Designing a minibinder against an Azonexaceae nucleotidyltransferase family protein

This site posed a problem of mixed chemistry. Hydrophobic side chains, which gain from being buried, lay beside aspartates, lysines and histidines, which are costly to shield from water unless given a polar partner. A binder had to accommodate both on one surface.

The target, a nucleotidyltransferase family protein from Azonexaceae, possibly a single domain of it, had this sequence: MKAPSERVAYGLPLSDLKRILAVLAQEPAIRRVILFGSRAKWNFRNGSDIDLCLEAPALDPGKVSRLASDLDDLLLPWKIDLILRHEIQHPGLVDHIQRVGIPLVIGMAAAQ

The starting binder was a helical protein of 66 residues: DEEIRAAVEQIQREFDTVPFPDLLVRLNRLEIEAGRISESARDFVRAHKKLMAAGHEEQQRERASQ

Here is the predicted structure of the unmutated complex.
């Protein structure tokens, strides 16, 4: 268990979440980052993945791989899965993201 | 790569009509095949699999609450 000197969001130390968001903020094509999956539903375990949906209609699929590599370089203990919002085509899945997804503020990464 | 994307799109189209356990078998096989192409292709399939699983669980919960 990490020391409680740092706030926790969605089961993650806020400092780690800020590092993730800082990487994503470097990509101007990303307009929103939406947390989904077990962490958004608060039914996660300590090792649960971090599932992020990216609203980035102009983002080239090759750049998603680069973002994933940049996130891996943070050497965090959790796998970060990225999905592009515009690649979610089924209306029920879109509705799922809209209902349970938690928009993460990219400006949060800019706040110290 | 394009084949992997098309396969995921097809599975999404069947989300309401094919039982999810059958779709999950297809997604798991597709994830393995995608991994033979690249880690990014595998990650693409894995992310969509997780979204569909979450959506399915929500549907099951809603049906149980009726």

All structures and binding effects described here were predicted by a model, and experiments might show otherwise. A script chose swaps in the binder, and each mutant was compared with the parent, meaning the highest-ranked design up to that point. At the outset, the binder's third helix lay across the target's strands and neighboring helices, while its first helix reached the region around target Glu87 and His90.

1. Changing aspartate 43 to serine, alanine 47 to phenylalanine and glycine 55 to leucine, all in the third helix, made predicted binding stronger. Asp43 had paired with target Lys79 but sat near the like-charged Asp81, to which serine could instead hydrogen-bond. Ala47 had only grazed the target's strands, whereas phenylalanine nestled against Phe36, Asp51, Leu52, Cys53, Ile83 and Ile97. Leu55 covered target Gly92, Leu93 and His96. Relieved repulsion and greater burial were both plausible causes. All three swaps were carried forward.

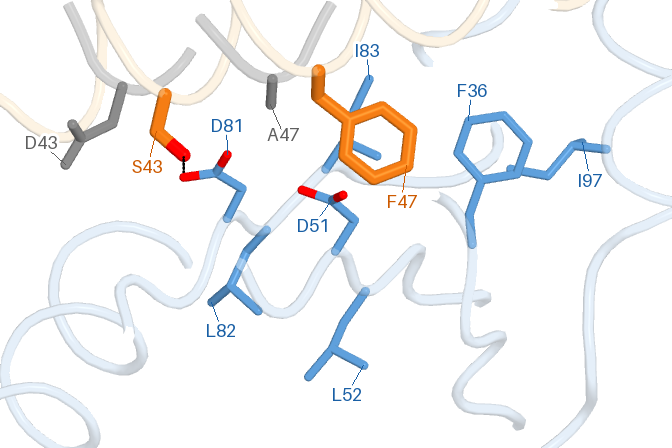
Alanine 47 to phenylalanine and aspartate 43 to serine, with old side chains gray, new ones orange and target residues, including Phe36, Asp81 and Ile83, blue. Here and below, any dashes link polar atoms that lie close in one sampled model; some don't hold up in repeat predictions, and the text doesn't count them.

2. The mutant combining phenylalanine 15 to arginine, serine 43 to threonine and phenylalanine 47 to isoleucine ranked worse. Arg15, in the first helix, lost most of phenylalanine's contact with target His90, and Thr43 touched target Asp81 without the hydrogen bond. Ile47, smaller than the ring it replaced, no longer reached target Asp51, Leu52, Cys53 or Ile97. Any of these losses could have mattered, and the parent stayed.

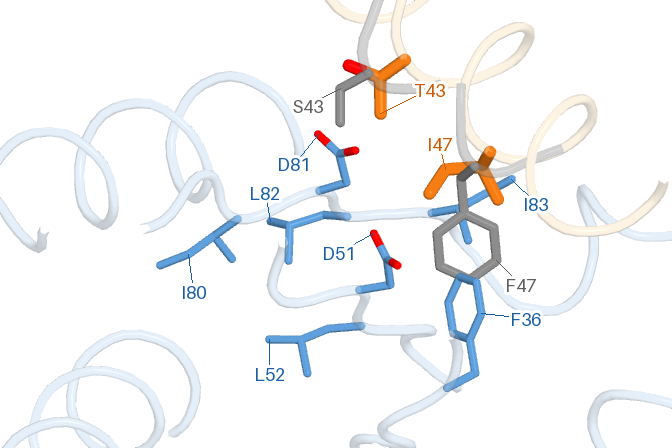
Phenylalanine 47 to isoleucine and serine 43 to threonine, near target Phe36, Asp81 and Ile83.

3. With serine 40 to alanine and alanine 54 to serine, the modelled interaction got stronger. Ala40 settled against target Ser65, which the serine had scarcely met. Ser54 kept alanine's contact with target His96, reached Phe36, and hydrogen-bonded to Lys41 and His96. A small hydroxyl seemed to suit this polar edge, although the two swaps shared the credit. Both were kept.

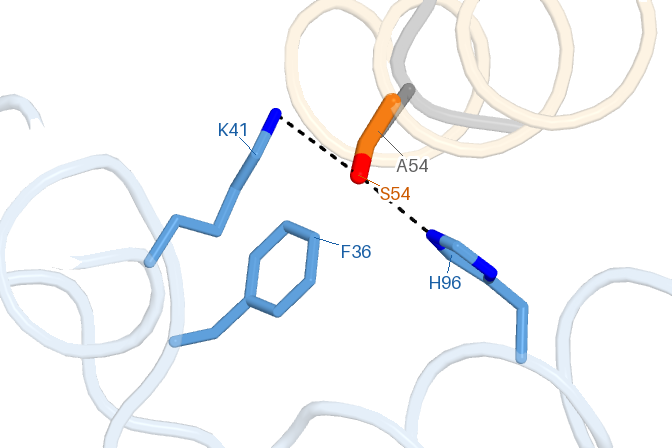
Alanine 54 to serine, with target Phe36, Lys41 and His96.

4. Phenylalanine 44 to histidine, made alone, was predicted to be beneficial. Both rings rested against target Ile83 and Glu87, but histidine also hydrogen-bonded to the glutamate. A polar ring was probably a better neighbor for a carboxylate than a purely hydrocarbon one. This mutant became the parent.

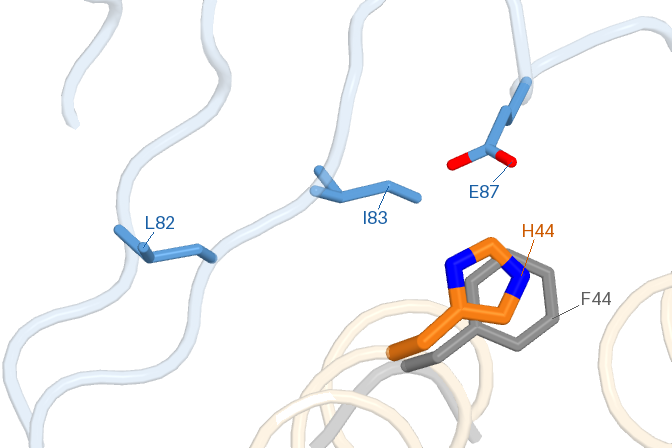
Phenylalanine 44 to histidine, beside target Ile83 and Glu87.

5. Predicted binding was weaker after aspartate 16 to histidine and serine 54 to alanine. In the loop following the first helix, Asp16 had hydrogen-bonded to target His90, which histidine hardly touched. Returning to Ala54 removed the bonds to target Lys41 and His96, and binder His44 also lost its bond to target Glu87. Lost polar pairing was a likely cause, and neither swap was retained.

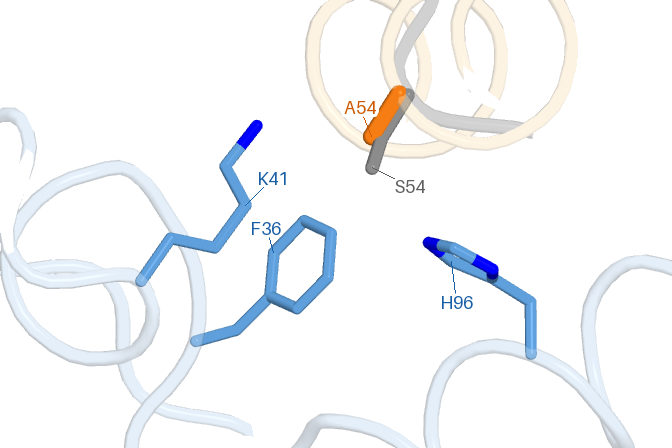
Serine 54 to alanine, with target Phe36, Lys41 and His96.

6. Phenylalanine 15 to glutamate, together with serine 54 to threonine, ranked far worse. The model could not place this mutant reliably, so its contacts were unknown. Glutamate removed the ring that had lain against target His90, while threonine kept a hydroxyl but added a methyl group that might have crowded target Lys41 and His96. The parent was unchanged.

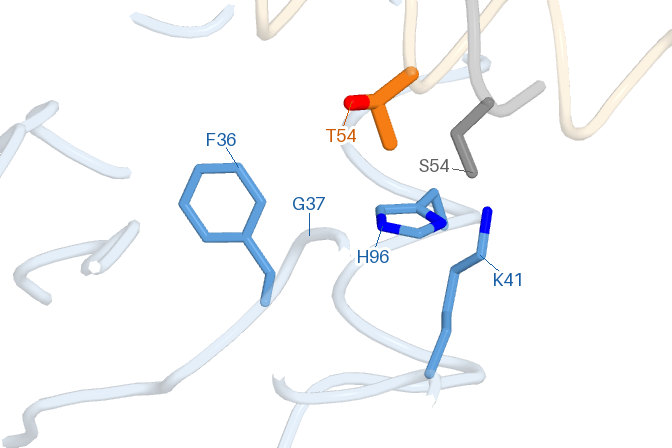
Serine 54 to threonine, near target Phe36, Lys41 and His96.

7. The single swap of serine 43 to glutamate was predicted to be strongly deleterious. Glutamate formed a salt bridge with target Lys79, but replaced the hydrogen bond to target Asp81 with a nearby negative charge, much like the original aspartate. Binder Arg46 and Phe47 also lost close contact with Asp81. The new salt bridge apparently could not pay for these changes, and serine stayed.

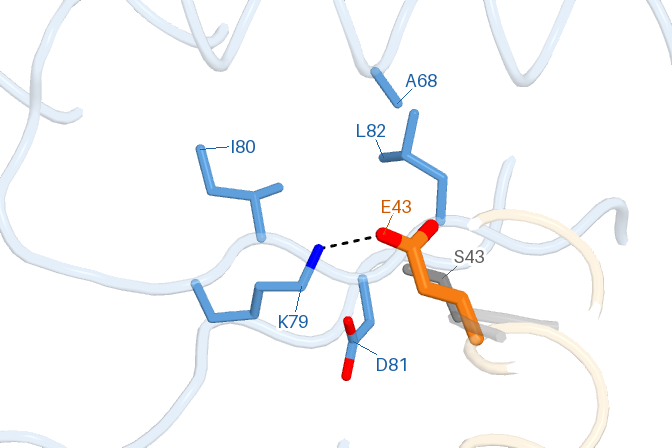
Serine 43 to glutamate, with target Lys79, Asp81 and Leu82.

8. Glutamate 9 to arginine and alanine 34 to glycine gave a mutant that ranked better. Arg9, in the first helix, kept the contact with target Gln89 and added a salt bridge to Glu87. Position 34, in the second helix, had no lasting contact with the target before or after, so the charge reversal was the likelier cause. The gain came even though binder His44 lost its hydrogen bond to target Glu87. Both swaps entered the parent.

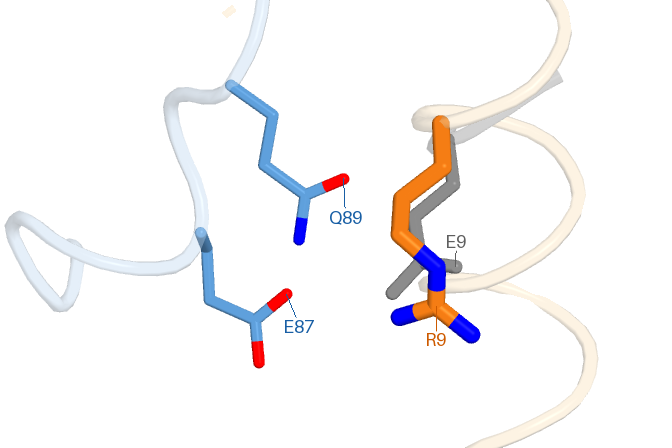
Glutamate 9 to arginine, beside target Glu87 and Gln89.

9. The modelled interaction got much weaker with serine 43 to leucine and arginine 46 to isoleucine. In the parent, Ser43 hydrogen-bonded to target Asp81 and the Leu82 backbone, and Arg46 formed salt bridges with target Asp49 and Asp81. Leucine only brushed the surface, and isoleucine made no persistent contact. Hydrocarbon side chains seemed a poor match for this acidic patch, and both were dropped.

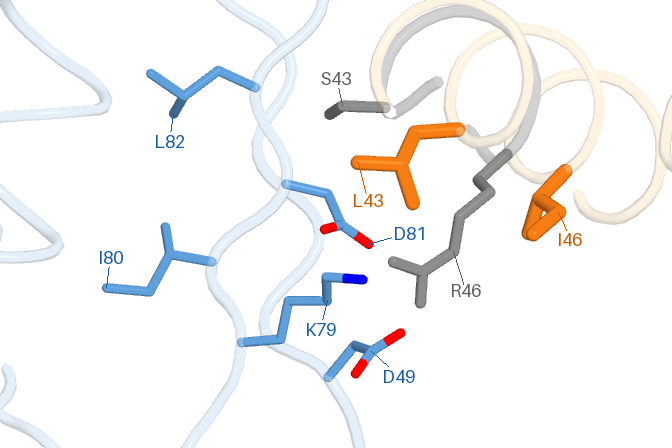
Serine 43 to leucine and arginine 46 to isoleucine, near target Asp49, Lys79 and Asp81.

10. Swapping histidine 44 to tyrosine and histidine 48 to glutamine made predicted binding weaker. Tyr44 still met target Ile83 and Glu87, while Gln48 kept the contact with Ile83 and gained a hydrogen bond to the Glu87 backbone. These contacts did not explain the decline, although binder Arg9 lost its salt bridge to target Glu87. Both histidines remained.

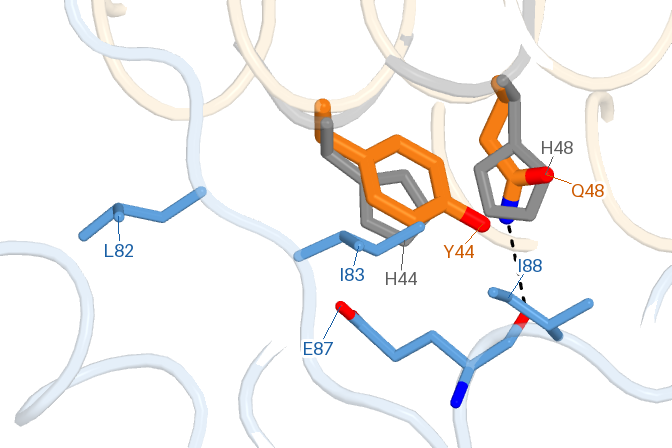
Histidine 44 to tyrosine and histidine 48 to glutamine, with target Ile83, Glu87 and Ile88.

11. On its own, leucine 51 to arginine ranked far worse, and no trustworthy arrangement of the complex emerged. The leucine had sat among target Phe36, Ile88, Leu93 and Ile97. Arginine would presumably have had to bury a long, charged side chain in that hydrophobic cluster. Leucine was kept.

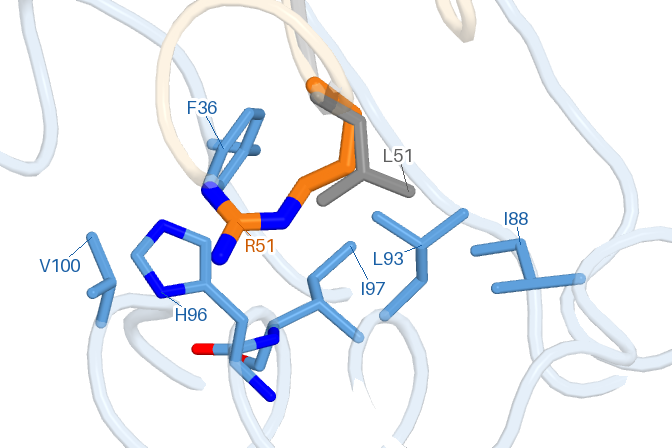
Leucine 51 to arginine, overlaid on the parent's pose, among target Phe36, Ile88, Leu93 and Ile97.

12. Glutamine 12 to asparagine with glutamate 58 to serine was predicted to be strongly deleterious. Gln12 had hydrogen-bonded to the target backbone at Glu87, Gln89 and His90. Asparagine, one methylene shorter, touched target His90 and Leu93 but made none of those bonds. Ser58 gave up glutamate's salt bridge to target Arg99 and most of its contact with His96. Reach probably mattered at one or both positions, and the parent stood.

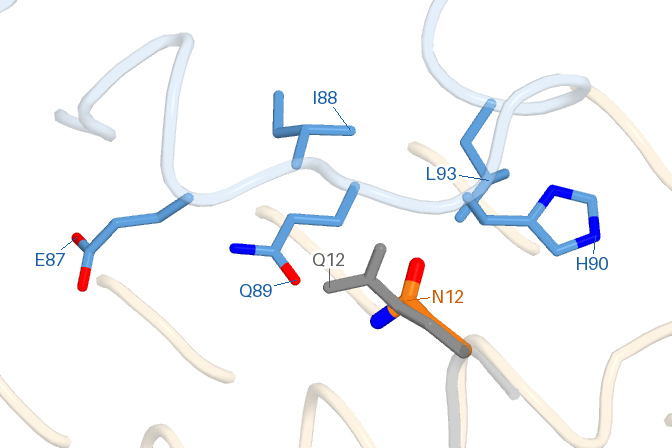
Glutamine 12 to asparagine, beside target Glu87, Gln89, His90 and Leu93.

13. The mutant carrying arginine 5 to leucine and methionine 52 to leucine ranked worse. Arg5 had leaned on target Pro61 and formed a salt bridge with Glu87, and leucine maintained neither interaction. At position 52, old and new side chains both touched target Leu93. The more visible loss was at position 5, but that did not establish it as the cause. Neither swap was adopted.

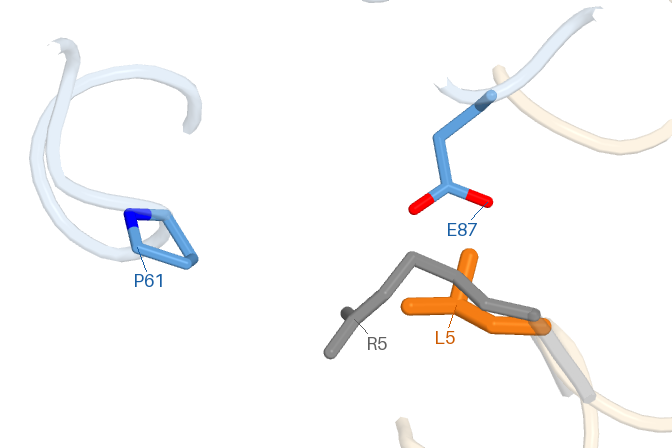
Arginine 5 to leucine, with target Pro61 and Glu87.

14. Predicted binding was weaker with arginine 9 to histidine and serine 43 to arginine. His9 still touched target Gln89 but lacked the salt bridge to Glu87. Arg43 formed salt bridges with target Asp72 and Asp81, in place of serine's hydrogen bonds to Asp81 and the Leu82 backbone. Complementary charge at position 43 was thus not enough to improve this mutant, and the parent was retained.

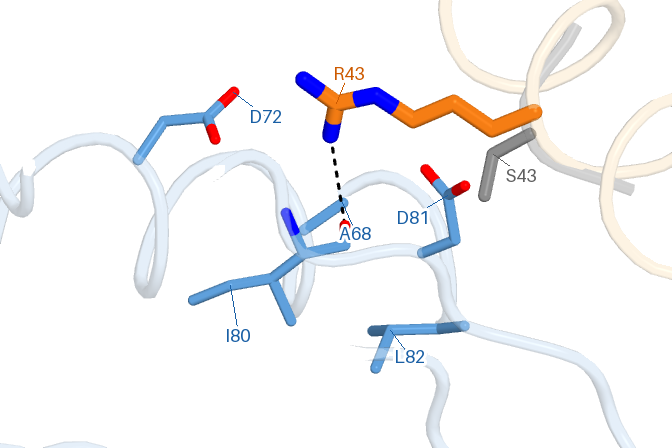
Serine 43 to arginine, near target Asp72, Asp81 and Leu82.

15. Aspartate 16 to threonine, histidine 48 to glutamine and leucine 51 to isoleucine together ranked far worse. The binder's placement was too uncertain for contacts to be read. The swaps altered the partners of target His90, Ile83 and the cluster around Leu93, respectively. Isoleucine branches closer to the backbone than leucine and might have fitted that cluster poorly, but its effect was not isolated. All three were discarded.

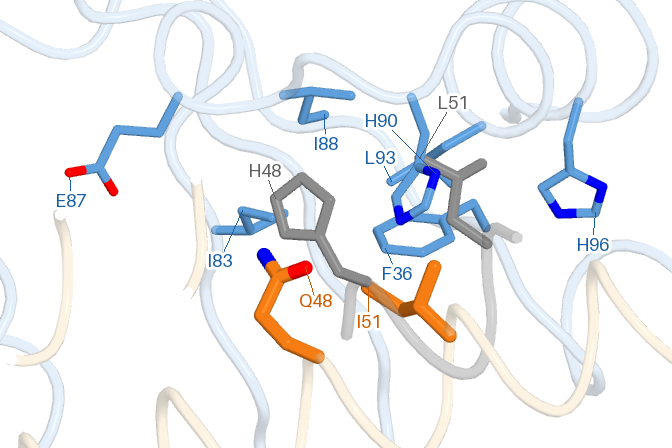
Leucine 51 to isoleucine and histidine 48 to glutamine, with target Phe36, Ile83, Ile88 and Leu93.

16. Methionine 52 to leucine, now made alone, weakened the modelled interaction. Both side chains lay against target Leu93, so the contacts offered no explanation, though the flexible, unbranched methionine may have fitted better. This swap could therefore have accounted for the decline in mutant 13, leaving the value of binder Arg5 unsettled. Methionine stayed.

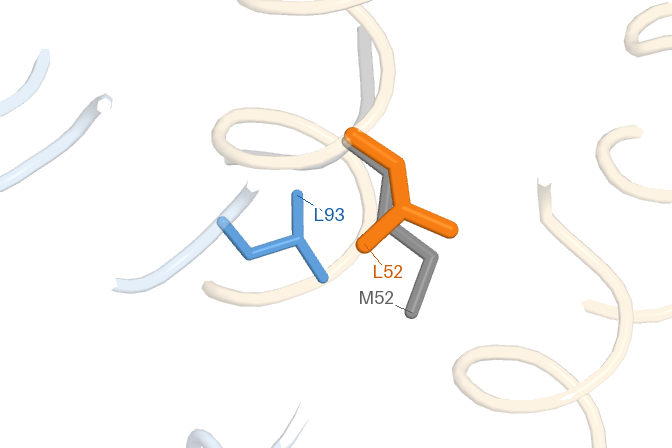
Methionine 52 to leucine, next to target Leu93.

17. With glutamate 39 to methionine, phenylalanine 47 to valine and leucine 55 to proline, predicted binding was much weaker. Position 39 had little contact to lose. Val47 touched target Asp81, Leu82 and Ile83 but fell short of Phe36, Asp51, Leu52, Cys53 and Ile97. Pro55 kept only target His96 and, lacking a backbone NH, may have distorted the third helix. Reduced burial was a likely contributor, and the parent was kept.

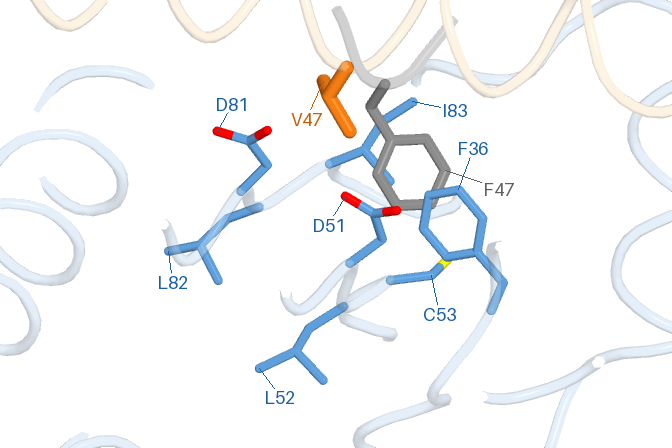
Phenylalanine 47 to valine, with target Phe36, Leu52, Cys53 and Ile83.

18. The combination of arginine 46 to methionine, phenylalanine 47 to tyrosine and glutamate 58 to arginine ranked far worse, with no dependable model of the complex. Methionine could not replace the salt bridges to target Asp49 and Asp81, tyrosine brought a hydroxyl into a closely surrounded position, and Arg58 would have faced the like charge of target Arg99. Each was a plausible cause, and none was carried forward.

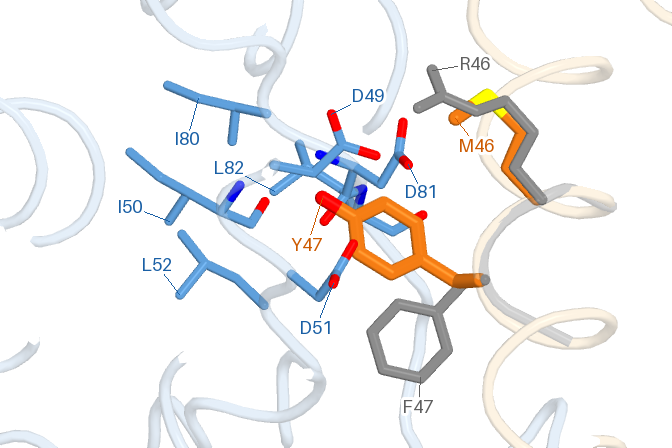
Phenylalanine 47 to tyrosine and arginine 46 to methionine, overlaid on the parent's pose, near target Asp49, Asp51 and Asp81.

The best design overall was mutant 8, which held the swaps from mutants 1, 3 and 4 along with its own. It ranked far better than the start, and its interface was predicted with confidence.

Its sequence was: DEEIRAAVRQIQREFDTVPFPDLLVRLNRLEIEGGRISEAARSHVRFHKKLMASLHEEQQRERASQ

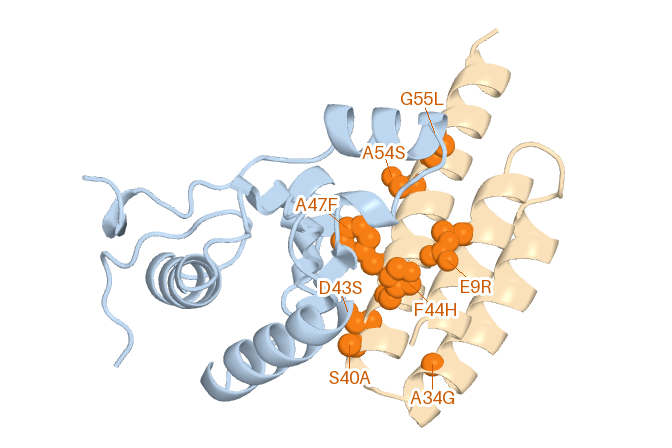
The final complex, with the target pale blue, the binder pale orange and side chains that differ from the start as orange spheres.

The predictions favored a hydrophobic center on the binder's third helix. Phe47 spread across the target's strands, Leu51 sat among target Phe36, Ile88, Leu93 and Ile97, and Met52 and Leu55 covered target Leu93. Around this center they favored polar side chains matched to their partners: a small serine at 43 and positive Arg46 and Lys50 facing the target's aspartates, histidine at 44 beside target Glu87, serine at 54 by target Lys41 and His96, and glutamate at 58 opposite target Arg99. At the other end of the site, the preferred design offered Arg9 to target Glu87, the long amide of Gln12 to the adjoining backbone, and Phe15 and Asp16 to target His90.

The clearest things to avoid, each predicted from a single swap, were glutamate at binder position 43, arginine at 51 and leucine at 52. Mutants with several swaps argued less directly against shrinking or hydroxylating Phe47, putting proline at 55, and shortening or removing the polar side chains that reached the rim of the site.